# Designing a minibinder against a Kurthia DUF1643 protein

The target is a DUF1643 domain-containing protein from Kurthia, and the sequence used here may represent just one domain of it.

Target sequence: MARYPQNTFVDSIERDVIRIDGERHLLRYVLTLDNMESESEKTATVVHLHPMGAEQQYSDAMTNQMVRFLSKEDFQSISFVTLFPYHVPTATQLRELIVDPRLEEVMEKNRRFIHERLMNSDVFVLAWGDRPYYIPNRQFDEAFQYVMHLIQMWQKEKNVYVFRYSHAPSFTKNGQPDTPQKKVIEGILPIHT

The binder is a helical miniprotein of 63 residues.

Starting binder sequence: MSIYRRISRALAPVLRALLRAGAPEEVLDAVRAGIHEASDLMLEEQDEEDFTEDGARRRRRRR

The predicted pose of the binder on its target:
């Protein structure tokens, strides 16, 4: 559990609660933060795998590293979207929601938020990493390929980046844009060219 | 737009000016606390408007 950086404040959270088989589950579609030190109008969005600990009161270590980097680059608005919007405490619960066909409407709504952020961000950073064991191949592939399809369809390659890391590649050996967990962000690299 | 979001946004240039002036940390922390409280009230207001059908209707909290 971590606090947000000192001059970073929550601007909005697009979230919801669903009930499956009598059990409540939290959804987080978009987390948007304001960098109050910036006078710029620059906006950045990061697409990662699924919501971590960051919420209204507290952040997490991975979110804070990304926020510190993007704030240092003078982005005023910093948003986080995810391939899967399920804000749940365990890998087992996450898998159960990911494979549940009753939640296709949730996934459609999540994709609309990703689309909106792609269209309205100056910088769009891909950072979802390799597929973890608890997410099946089909659902993972469908999720990231949708994002890649949007980028191509709307010709947004020039606005899309991956993180560059100290002593680590930007892409995994499976070709996925790596996530900053246990790595130090040094910059961003465009995906075009 | 929520009044609390307006307050939060209005405080941003105040915080920036104080940072530029090298204001004491005590003063910076007072302004930061105001921005945090405004953000919290904004999100409480949003939650009350977006309350799900599976819960009882909650009393609107505005303070």

The site centers on the target's strand residues Thr8 to Ile13 and Arg15 to Val17. Loops nearby contribute Gln6 and Asn7, the stretch from Met36 to Glu39, and Gln56 and Gln57. The binder's first helix brings arginines to the target's Asp11 and Glu39, while its second helix runs past the target's Phe9 toward Arg15.

All structures here are models, so every effect on binding is a computed prediction and not a measurement. Each mutant is built from, and compared with, the parent sequence, meaning the best design up to that point.

## Arg32Glu

This replacement is predicted to destabilize the complex severely. In the parent sequence, Arg32 on helix 2 lies against the target's Gln6 and Phe9 and forms a hydrogen bond to Asn7. With glutamate, the binder cannot be placed reliably. The shorter, oppositely charged side chain probably cannot reproduce those interactions, and Arg32 is retained.

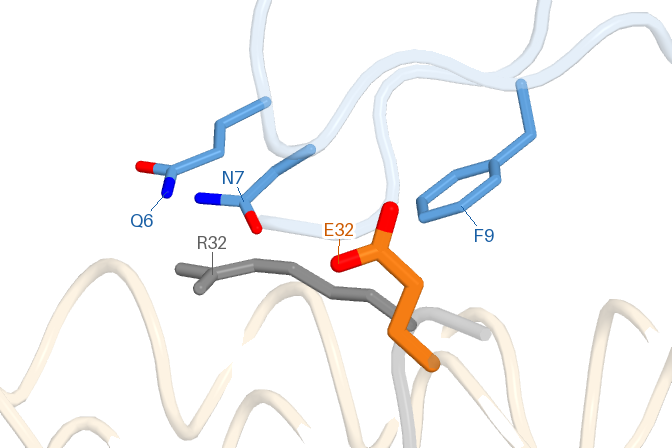
Arg32Glu is overlaid on the parent pose near target Gln6, Asn7 and Phe9, with the old side chain gray, the new one orange and target residues blue, as in all close-ups. These views use one predicted model apiece and draw its polar contacts as dashes; the text follows the consensus of the predictions, so the two can differ.

## Arg32Leu

Predicted affinity is much lower with leucine at this position. Leucine could in principle cover part of the target's Phe9, but it has no polar tip to offer Asn7, and the model finds no dependable binding arrangement. Hydrophobic bulk alone seems insufficient here, so the parent sequence stands.

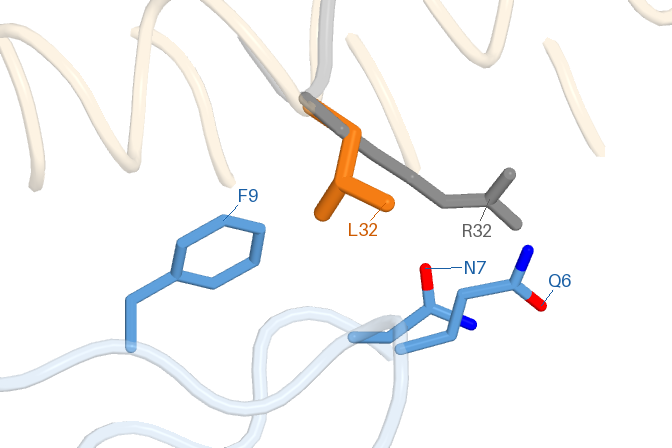
Arg32Leu is superimposed on the parent pose beside target Gln6, Asn7 and Phe9.

## His36Met

The methionine mutant is expected to reduce affinity. The binder's His36, on helix 2, rests against the target's Phe9, and methionine does the same. Elsewhere, a backbone hydrogen bond appears between binder Ser39 and target Gln56, while binder Asp40 loses its hydrogen bond to target Gln57. A flat ring may suit Phe9 better than a flexible chain, though this exchange of contacts does not clearly explain the result. Histidine stays.

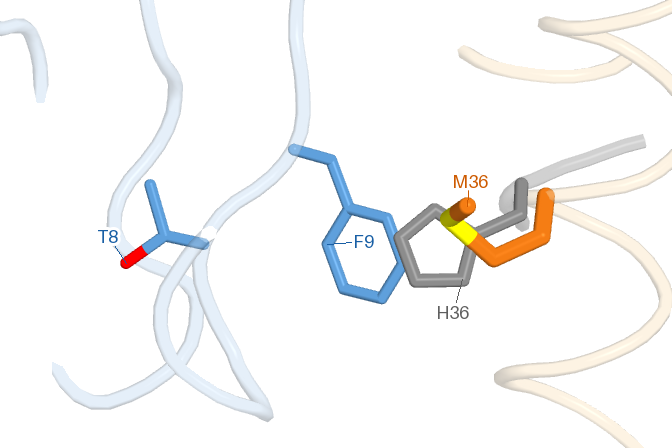
His36Met is shown with target Thr8 and Phe9.

## Ala12Val

Valine here is expected to hurt binding badly. Ala12 on helix 1 touches the target's Met36 in the parent sequence, whereas the mutant has no trustworthy pose. The branched side chain may be too large for this close approach, and valine is also less favorable in a helix than alanine. The replacement is dropped.

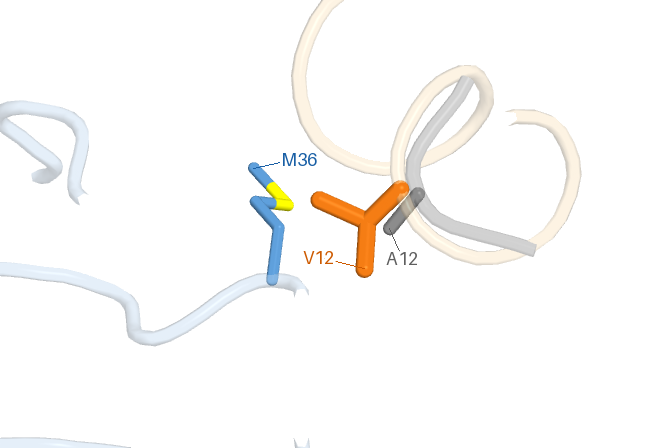
Ala12Val is overlaid on the parent pose next to target Met36.

## Arg16Lys

Predicted affinity is lower for the lysine mutant. The binder's Arg16 extends from helix 1 across the target's Met36 and Glu39. Lysine preserves the positive charge, yet the binder's placement becomes uncertain. This suggests that arginine's reach or its broad, flat guanidinium group matters as well as its charge, and arginine is kept.

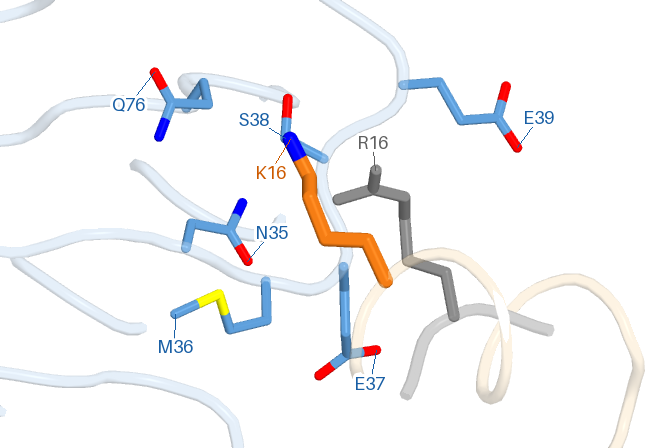
Arg16Lys is shown with target Asn35 through Glu39 and Gln76.

## Arg16Asn

Asparagine at the same position is predicted to destabilize the complex strongly. It is short and neutral, so it is unlikely to span the target's Met36 and Glu39 or to complement this acidic loop. No convincing pose emerges, and the parent sequence is unchanged.

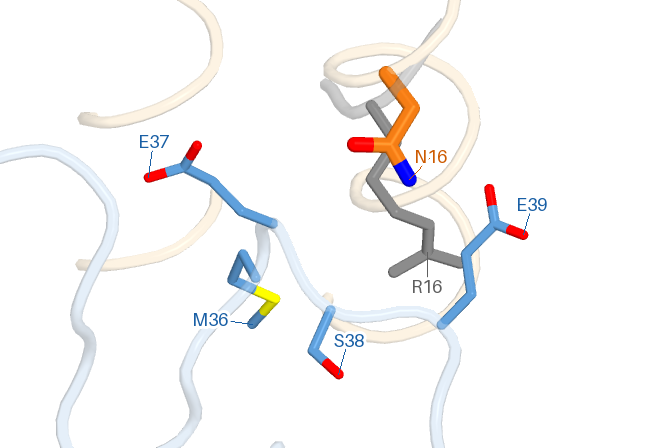
Arg16Asn is placed on the parent pose beside target Met36, Glu37, Ser38 and Glu39.

## Met42Arg + Gln46Phe

Together, these helix 2 replacements are expected to hurt binding. In the parent sequence, Met42 only grazes the target's Asp11 and Ser12, and Gln46 forms a hydrogen bond to the backbone of target Ile13. Phenylalanine's side chain cannot make that bond, and any attraction between the new arginine and Asp11 is unconfirmed because the pose is unreliable. Either replacement could be responsible, and neither is carried forward.

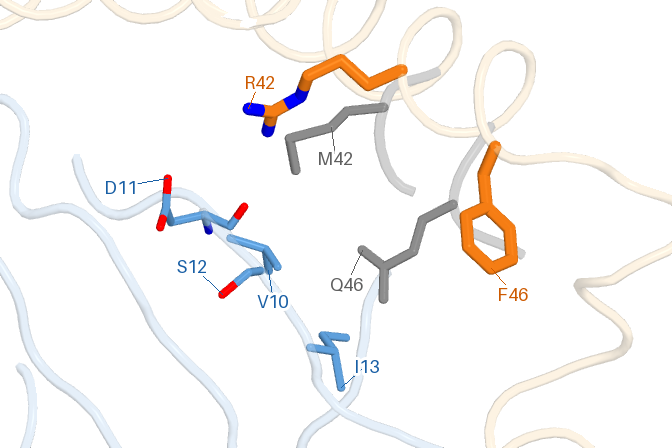
Met42Arg + Gln46Phe is overlaid on the parent pose along target Val10, Asp11, Ser12 and Ile13.

## Arg16Tyr

This mutant is expected to reduce affinity sharply. The parent's contacts with target Met36 and Glu39 give way to an uncertain pose. Tyrosine is large and can form hydrogen bonds, but it is rigid and uncharged. Taken with lysine and asparagine, it suggests that the position needs arginine's combination of length, charge and shape, so Arg16 remains.

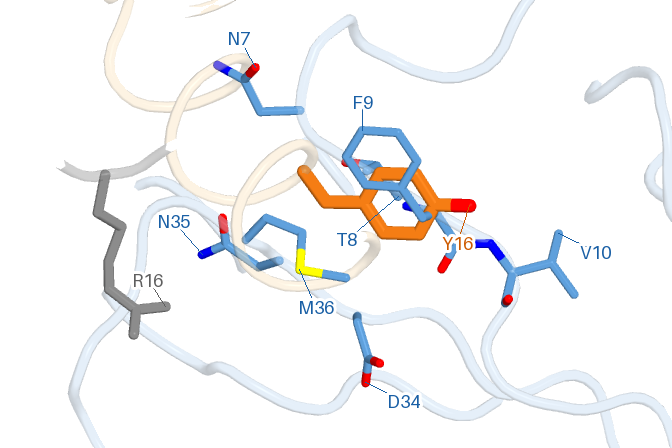
Arg16Tyr is superimposed on the parent pose near target Asn7 through Val10 and Asp34 through Met36.

## Arg32Tyr

Tyrosine in place of Arg32 gives a much lower predicted affinity. An aromatic ring might seem a good partner for the target's Phe9, but the model cannot settle on a binding position. Like glutamate and leucine, tyrosine probably fails to lie along target Gln6 and Phe9 while also reaching Asn7. It is not adopted.

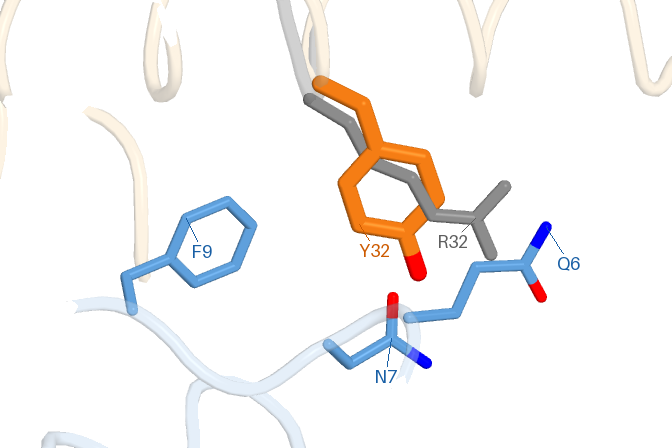
Arg32Tyr is overlaid on the parent pose with target Gln6, Asn7 and Phe9.

## Leu19Ile + Ser39Glu

This pair is predicted to destabilize the complex. The binder's Leu19, on helix 1, makes only glancing contact with target Asn7 and Glu37, while its Ser39, on helix 2, forms a hydrogen bond to the backbone of target Val10. The mutant cannot be positioned with confidence. Glutamate may be too long for a spot so near the strand, but a cost from isoleucine cannot be excluded. Both original residues stay.

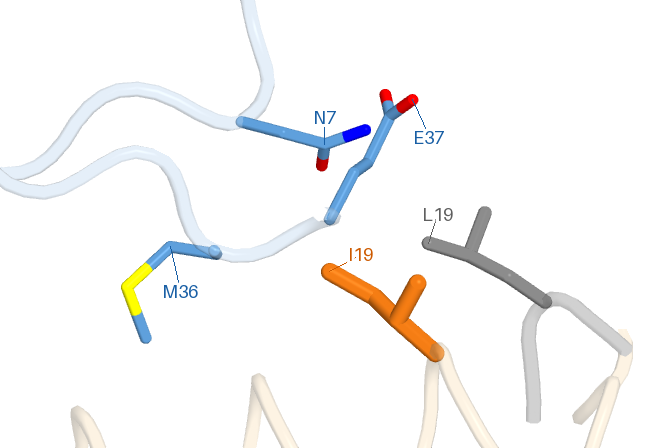
Leu19Ile is shown with target Asn7, Met36 and Glu37.

## Arg20Met

Methionine at binder position 20 is expected to reduce affinity. Arg20 on helix 1 forms a salt bridge with the target's Glu39, which a neutral side chain cannot maintain. The mutant's pose is doubtful, but loss of that charge pair is a plausible cause. Arginine is retained.

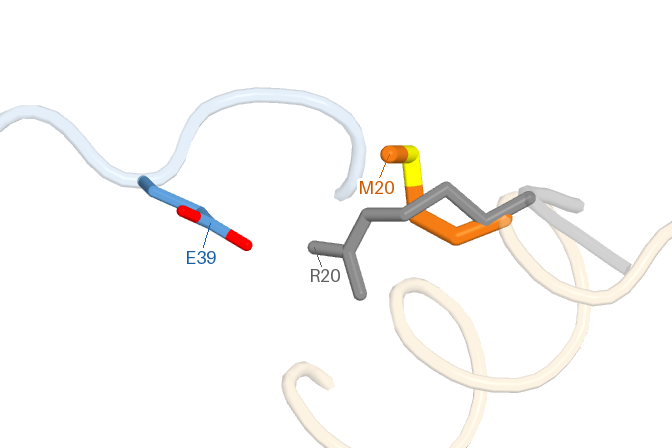
Arg20Met is shown beside target Glu39.

## Asp50Leu

This replacement is expected to enhance affinity greatly. Asp50 on helix 2 has no persistent contact with the target, whereas leucine settles against target Arg15, Asp16 and Val17. It probably buries nonpolar surface along this strand, and removing a negative charge near Asp16 may also contribute.

Other contacts appear too: binder Arg16 forms a hydrogen bond to target Ser38, binder Gln46 forms one to target Arg15, and binder Phe51 meets target Arg24. The Asp50Leu mutant becomes the parent sequence.

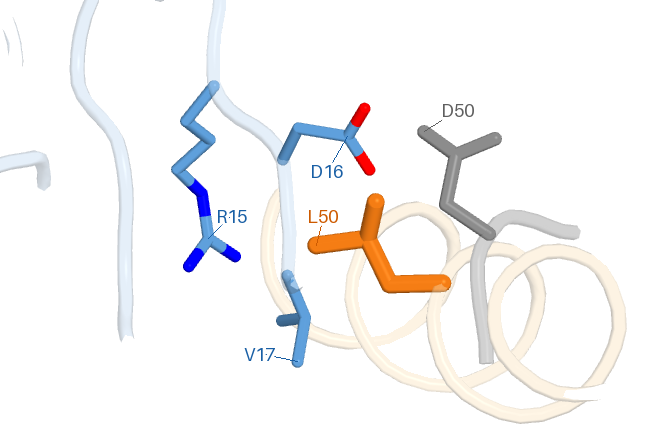
Asp50Leu is shown with target Arg15, Asp16 and Val17, with the earlier binder overlaid on the new pose.

## Arg60Ala

Predicted affinity is essentially unchanged. Neither arginine nor alanine at this helix 3 position makes a lasting contact with the target. The salt bridge between binder Asp54 and target Arg19 disappears, apparently at little cost. With no clear gain, the parent sequence keeps Arg60.

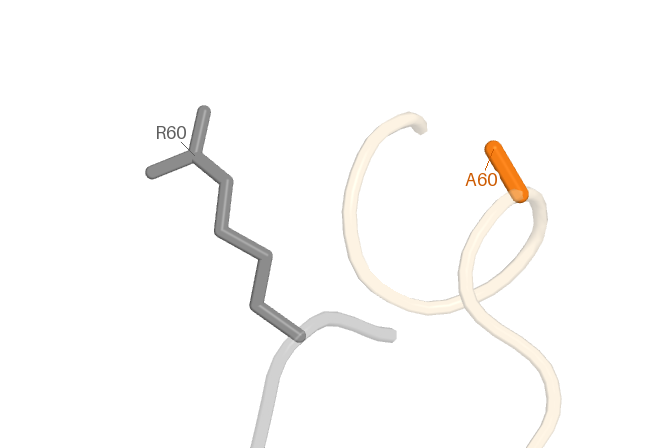
Arg60Ala is shown with the earlier binder overlaid on the new pose and no target residue close enough to draw.

## Leu43Trp

Tryptophan here is expected to hurt binding. Leu43 on helix 2 sits against the target's Gln56 and Gln57, while the larger ring contacts Gln56 and Arg15. Binder Phe51 gains a backbone hydrogen bond to target Arg24, and binder Arg58 no longer lies near the like-charged target Arg19. However, binder Gln46 loses its bond to the backbone of target Ile13, and the salt bridge from binder Asp54 to target Arg19 breaks. The added bulk may disturb how the helix sits on the strand, and leucine is kept.

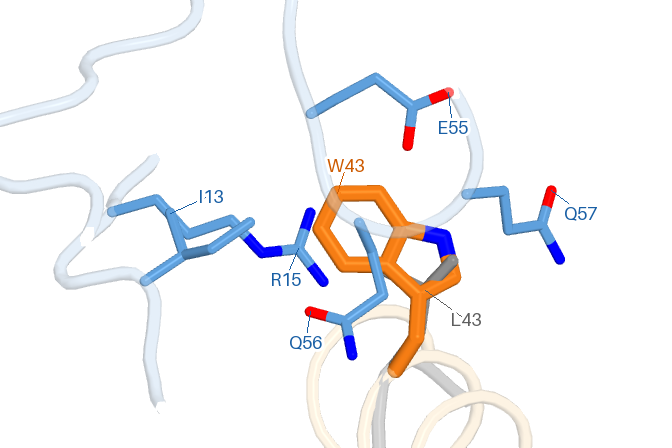
Leu43Trp is shown among target Ile13, Arg15, Glu55, Gln56 and Gln57.

## Arg61Asp

This charge reversal is predicted to leave the complex about as stable as before. Arg61, in the binder's terminal loop, only brushes the target's Arg19, and aspartate makes no consistent contact. Binder Asp54 and Arg58 also lose their interactions with Arg19, an attractive charge pair in the first case and a like-charged contact in the second. These losses may cancel, or the region may simply matter little. The replacement is not kept.

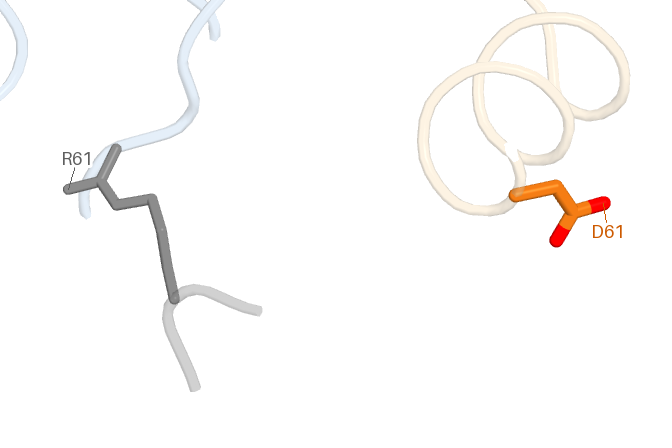
Arg61Asp is shown with the earlier binder superimposed on the new pose and no target residue within drawing range.

## Leu15Phe + Glu44Arg

The double mutant is expected to help binding. On helix 1, Leu15 contacts the target's Phe9 and Met36, whereas Phe15 contacts Asn7 and Met36. Binder position 44, on helix 2, has no stable target contact as either glutamate or arginine.

The pose shifts. Binder Ser8 now touches target Phe9, and binder Ala12 moves from Met36 to Phe9. Binder Arg16 gains a salt bridge to target Asp34 while losing a hydrogen bond to Ser38, and binder Leu19 leaves target Asn7. The larger ring may reseat helix 1, but Arg44 could act through overall charge or helix stability, so neither earns the credit alone. Both enter the parent sequence.

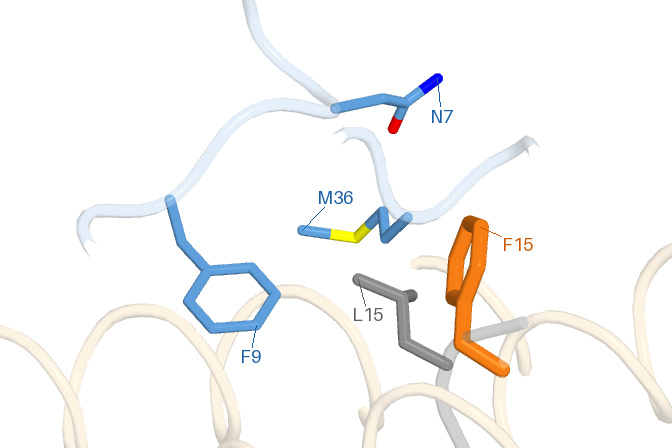
Leu15Phe is shown with target Asn7, Phe9 and Met36.

## Arg32His + Gln46His

Predicted affinity is lower with these two histidines on helix 2. In the current parent sequence, Arg32 touches target Gln6 and Met36 and forms a hydrogen bond to Asn7. His32 keeps the Met36 contact but bonds to the Gln6 backbone instead. His46 lies against target Ile13 and Arg15 without glutamine's bond to the Ile13 backbone.

Binder His36 and Asp54 gain contacts with target Met36 and Val17, respectively, while binder Asp40 and Met42 lose theirs with target Gln57 and Asp11. Losing the original hydrogen bonds may explain the outcome, although the two replacements cannot be separated. Neither is adopted.

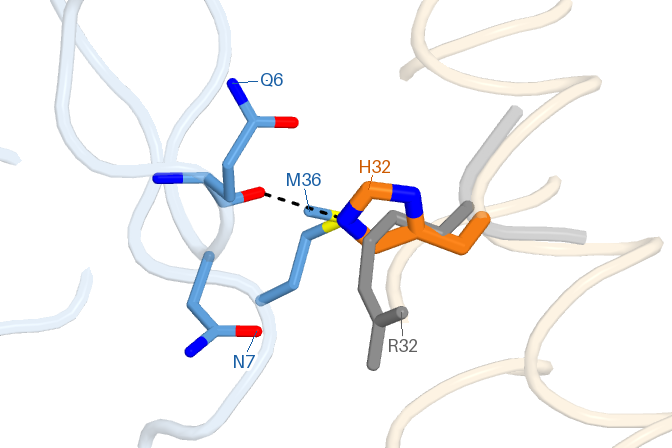
Arg32His is shown with target Gln6, Asn7 and Met36.

## The resulting design

The best design carries Leu15Phe + Glu44Arg + Asp50Leu. Its predicted affinity is much higher than that of the starting binder, and its interface is modeled with confidence.

Final binder sequence: MSIYRRISRALAPVFRALLRAGAPEEVLDAVRAGIHEASDLMLREQDEELFTEDGARRRRRRR

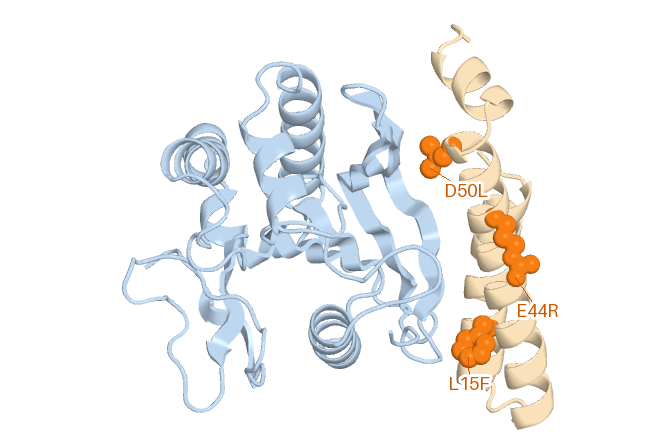
The final complex shows the target in pale blue, the binder in pale orange and the side chains that differ from the start as orange spheres.

## What this target wants from a binder

The predictions favor close packing around the target's Phe9 and Met36, supplied by binder Ala12, Phe15, Ile35 and His36. Position 12 appears to need a small side chain, and histidine is preferred to methionine at 36. Phenylalanine at 15 is supported only together with Arg44. Farther along the site, leucine at binder position 50 covers target Arg15 to Val17 and gives the clearest predicted gain, with binder Phe51 beside it against target Val17 and Leu26.

Arginines carry much of the polar interface. Binder Arg16 pairs with target Asp34 and bonds to the backbone of Asn35, Met36 and Ser38, while binder Arg32 reaches target Asn7 and binder Arg20 pairs with target Glu39. Every replacement tried at these three positions is predicted to hurt, alone or as part of a pair. Binder Arg5 and Arg9 pair with target Asp11, and binder Asp47 with target Arg15, although these were never varied.

The models also favor keeping binder Ser39 and Gln46 as hydrogen bond partners for the backbone of target Val10 and Ile13, though both were changed only in double mutants. They argue against valine at binder position 12, tryptophan at 43, and treating lysine as equivalent to arginine at 16. The replacements tried at binder positions 60 and 61 offer no predicted benefit.